# Binding a helical face of an AP endonuclease

The target is an Oscillospiraceae protein annotated as an AP endonuclease, possibly just one domain of it.

Target sequence: MSKITIKDTELDLDIYDADENERVQTAINKAKDALTGTGGQSTAGNIRDACHAVFECFNTIFGEGTDRKIFGDKCNLRDAMQAVFQLCNAVQGQRAEFEAETQQFMQKYSPNRATRRAKTEKK

The site is mostly helical. One side runs from Q25 to A50 and includes a loop; the other runs from L77 to Q103. A 64-residue minibinder meets it with two helices.

Starting binder: MNFKLSTEETREKKEEIKKRSDFVLKVLDGEVPPPDGEGPKFTLNERILWVIKFTKEVLQLFLQ

All structures and outcomes here are computed predictions, not laboratory measurements. Each variant is compared with the parent, the best design so far. Mutations are always in the binder, and the residues they contact are the target's.

## Helix 2 and the N-terminal end

Binder N45 touches T43 and hydrogen-bonds to N46, I48 rests on I47 and L77, and Q60 meets K32. What does N45F+I48L+Q60L do?

Result: It is predicted to be damaging, and no reliable pose emerges. Replacing two polar side chains with hydrophobic ones may be costly, though the reshaped residue 48 could also be responsible.

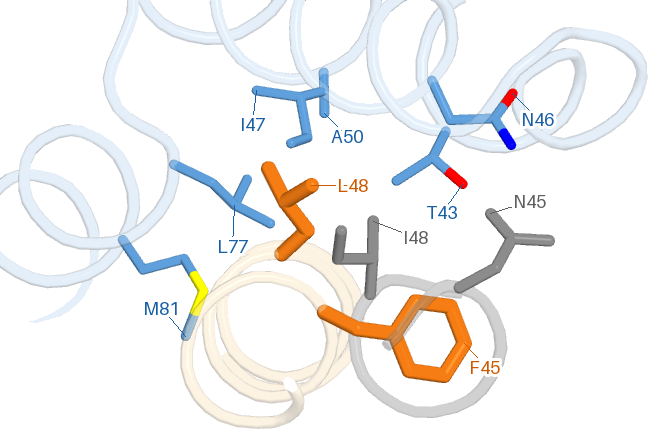
I48L and N45F, laid onto the parent's pose near target T43, N46, I47 and L77, with old side chains gray, new ones orange and target residues blue. In every panel, a dashed line is a polar contact in that particular model; some don't hold up in repeat predictions, and the text doesn't count them.

Binder F3 lies against A100, and T10 against Q92 and A96. How does F3G+T10S fare?

Result: The pair is predicted to be tolerated, and the parent stays. G3 has no stable contact and S10 keeps only A96, suggesting that the lost packing contributes little.

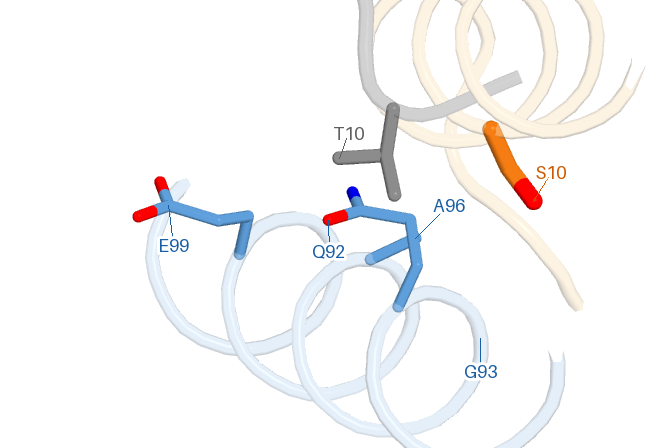
T10S beside target Q92, A96 and E99.

What if F3Y+N45Q alters the binder's contacts with A100 and with T43 and N46?

Result: No real change is predicted, so neither mutation is kept. Y3 has no lasting partner, while Q45 hydrogen-bonds to T43, including its backbone. One polar contact seems to substitute for another.

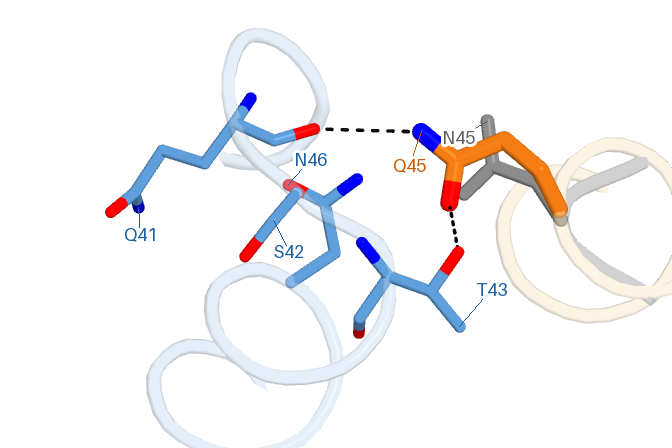
N45Q near target T43 and N46.

Binder L5 makes no regular contact, while L49 touches G39 and N46. What follows from L5T+L49A?

Result: The variant is about level by the score and is not adopted. Its pose is uncertain, so this is weak evidence that either leucine is dispensable.

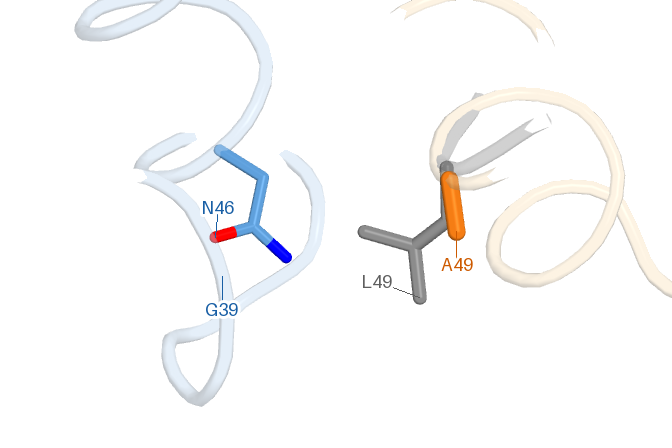
L49A opposite target G39 and N46.

Binder L28 leans on R78, and I52 sits among L35, T38, N46 and A50. What is the effect of L28E+I52M?

Result: A predicted loss, with no dependable pose. Glutamate could in principle pair with arginine, but giving up leucine's packing or isoleucine's compact shape may cost more.

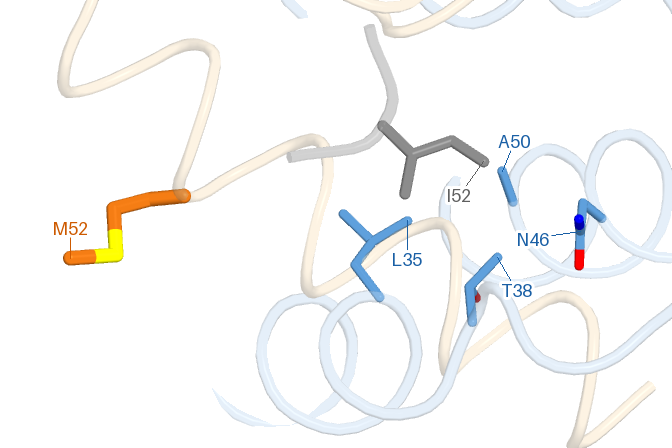
I52M, laid onto the parent's pose among target L35, T38, N46 and A50.

## Around target F85 and C88

Binder F54 touches F85. F62 touches C88, and its backbone hydrogen-bonds to Q92 and R95. How does F54Y+F62A compare?

Result: It is predicted to stabilize the complex greatly and becomes the parent. Y54 has no persistent target contact, while A62 retains C88 and the backbone bond to Q92. Binder T10 gains R95 and E99, although I17 loses F85 and C88. Removing a bulky ring may let the helices settle differently, but neither mutation is tested alone.

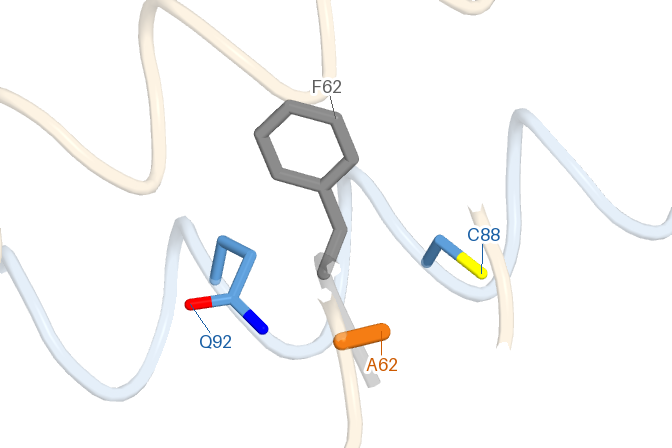
F62A beside target C88 and Q92.

In this parent, I17 contacts Q92 and V58 contacts F85. What happens with I17L+V58A?

Result: The variant is far inferior by the score. L17 moves to C88 and N89, A58 still reaches F85, and binder L25 loses F85. Alanine may cover that aromatic ring too thinly, or leucine may shift helix 1.

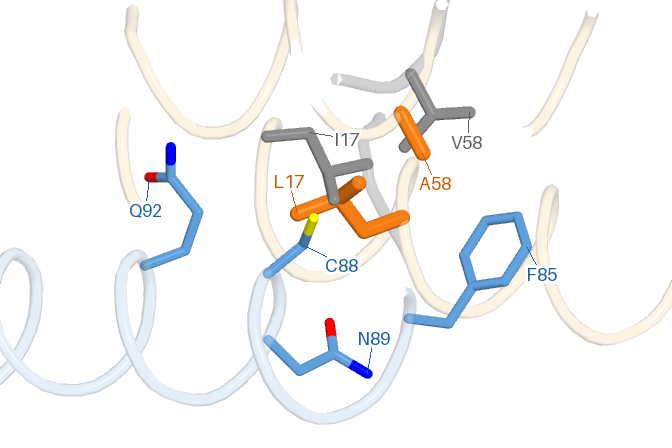
I17L and V58A near target F85, C88, N89 and Q92.

## Across the middle of the site

Binder T55 touches L35, M81 and F85; L59 touches I28, A31 and K32; Q60 touches K32. What does T55I+L59I+Q60M bring?

Result: A large predicted loss. I55 and I59 both reach V84, but the first gives up L35 and F85, the second A31 and K32. M60 stays on K32. Isoleucine's branching close to the backbone may fit these positions poorly.

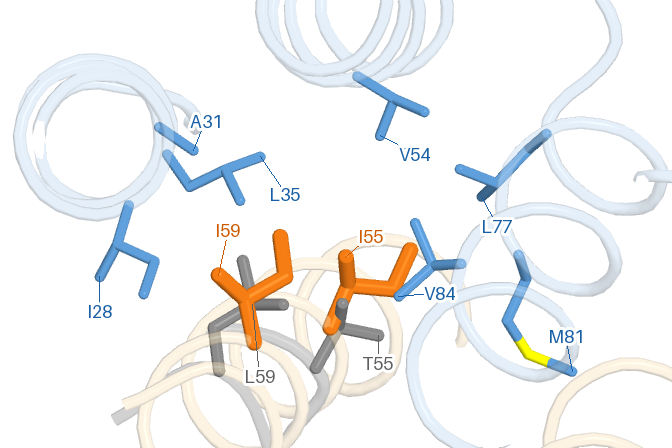
L59I and T55I among target I28, A31, L35, M81 and V84.

Binder L25 rests on M81, Q82 and F85, and K56 on K32 and T36. How does L25K+K56H fare?

Result: It is expected to reduce affinity sharply, and the model cannot place the binder with confidence. Lysine at 25 would put charge on a largely hydrophobic patch near target R78, a plausible cause, though histidine may contribute.

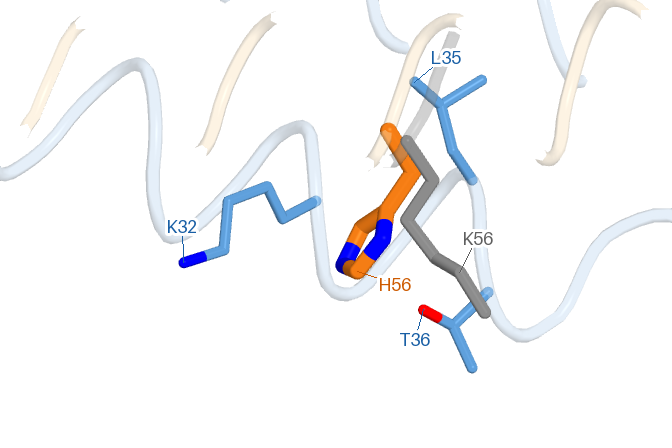
K56H near target K32, L35 and T36.

Binder S21 faces F85, L49 meets G39 and N46, and I52 contacts L35, T38 and A50. What comes of S21H+L49N+I52W?

Result: The set is predicted to be strongly damaging. The pose shifts: W52 lies against target A31, L35, A53 and V54, N49 only grazes L35, and H21 remains on F85. Binder T10 loses R95 and E99. Tryptophan may be too large for the original arrangement.

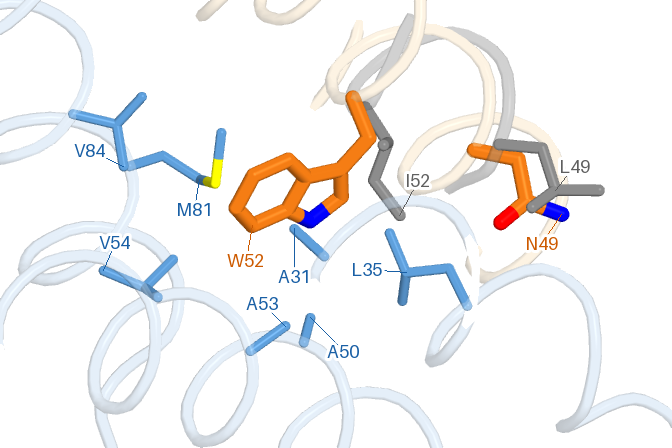
I52W and L49N near target A31, L35, A53 and V54, with the old binder laid onto the new pose.

Binder N2 has no settled contact, and S21 sits against F85. What does N2L+S21V do?

Result: It is predicted to destabilize the complex severely, leaving no trustworthy pose. Both replacements of S21 occur in losing variants, hinting that space beside F85 is tight.

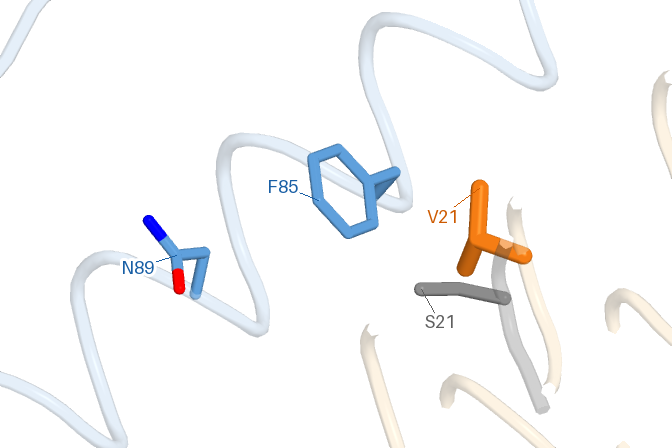
S21V near target F85 and N89.

Binder F3 now has no consistent partner, while T55 meets L35, M81 and F85. What about F3Y+T55V?

Result: The predicted loss is large, and the pose is unresolved. F3Y was in a tolerated variant of the earlier parent, so suspicion falls on T55V. Valine matches threonine's size but lacks its hydroxyl, although the contacts show no role for that group.

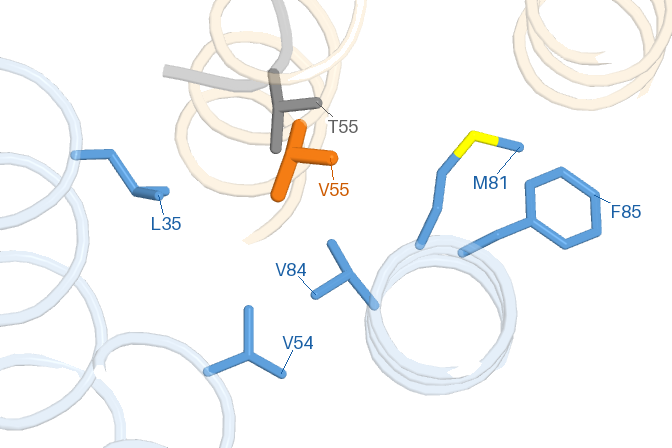
T55V among target L35, M81, V84 and F85.

## Along the rim and into the groove

Binder T7 touches E99, and Q60 touches K32. How does T7L+Q60D compare?

Result: It is predicted to be advantageous and becomes the parent. L7 reaches A100 as well as E99, and D60 forms a salt bridge with K32. Extra nonpolar packing and complementary charge could each help.

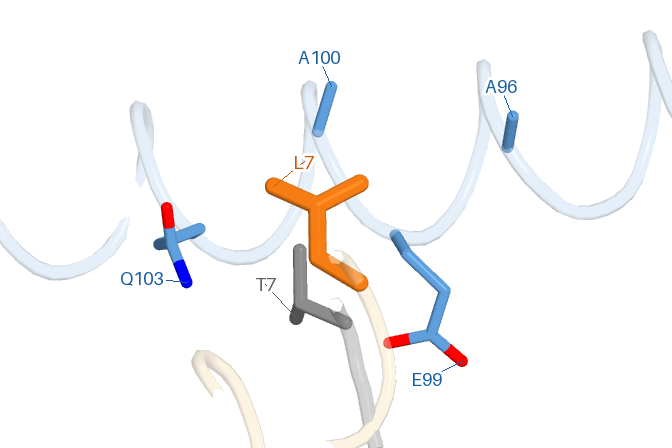
T7L beside target A96, E99 and A100.

Binder V24 rests on F85, and I48 on I47 and L77. What follows from V24A+I48V?

Result: Affinity is expected to fall steeply. Both smaller residues keep the same partners, so the contacts alone do not explain it. Shorter side chains may fill these hydrophobic spaces less completely.

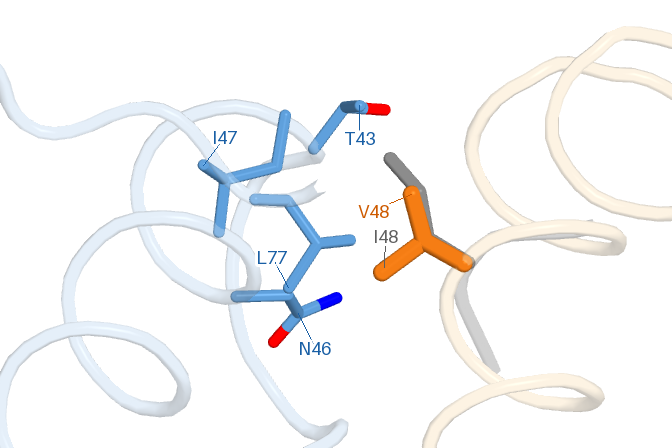
I48V near target I47 and L77.

Binder S6 now lacks a stable contact, K14 meets Q92 and G93, and L59 meets I28, A31 and K32. What is the effect of S6P+K14L+L59M?

Result: A predicted gain, and all three mutations are carried forward. P6 touches E99, L14 adds N89, and M59 adds L35 and V84. Binder T10 also gains a hydrogen bond to E99. Flexible methionine may bridge the two sides of the site better than leucine or isoleucine, though its share is unknown.

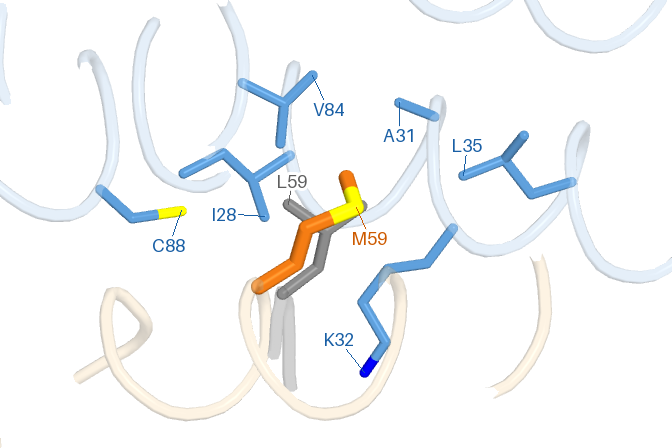
L59M among target I28, A31, K32, L35 and V84.

Binder T10 contacts Q92, R95 and A96 and hydrogen-bonds to E99. K56 touches L35 and hydrogen-bonds to T36, while E31 has no regular partner. What does T10A+E31K+K56A do?

Result: It is predicted to be neutral, so the parent stays. A10 keeps A96 and bonds to Q92 through its backbone, A56 touches K32, and binder K31 remains unpaired. The two lost hydrogen bonds appear dispensable, or are offset.

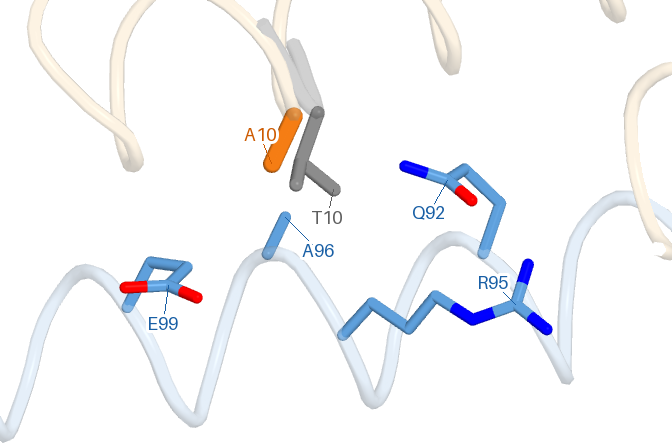
T10A near target Q92, R95, A96 and E99.

## What this target wants from a binder

The best design carries S6P+T7L+K14L+F54Y+L59M+Q60D+F62A. It is far superior to the start by the score, and its interface is predicted with confidence.

Final binder: MNFKLPLEETREKLEEIKKRSDFVLKVLDGEVPPPDGEGPKFTLNERILWVIKYTKEVMDLALQ

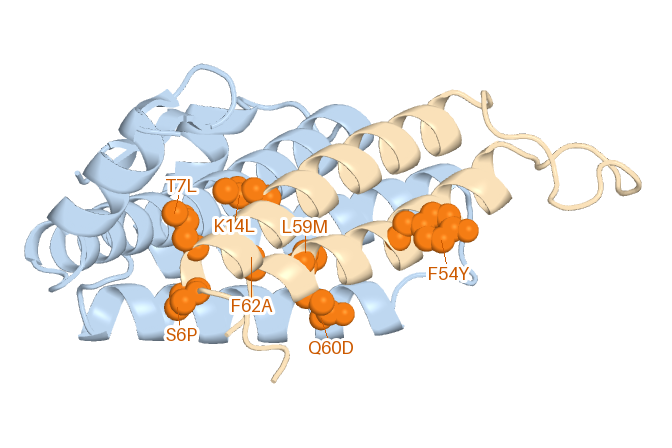
The final complex, with the target pale blue, the binder pale orange and side chains that differ from the start as orange spheres.

The predictions favor close hydrophobic packing in the middle of the site, though no mutation is tested alone. Binder V24, L25 and V58 surround target F85, alongside small S21 and T55. Binder I48 covers target I47 and L77, I52 fits against L35 and A50, and flexible M59 spans I28 to V84. Alanine at binder 62, paired with tyrosine at 54, accompanies the largest predicted gain.

Toward the rim, they favor leucines at binder 7 and 14, with proline at 6, and aspartate at 60 opposite target K32. Binder D29 retains its salt bridge to target R78, and a polar amide suits position 45. Binder positions 3, 10 and 56 appear more forgiving.

The predictions argue against shrinking binder 24, 48 or 58, enlarging 21 or 52, putting charge at 25 or 28, and replacing T55 with a purely hydrophobic side chain.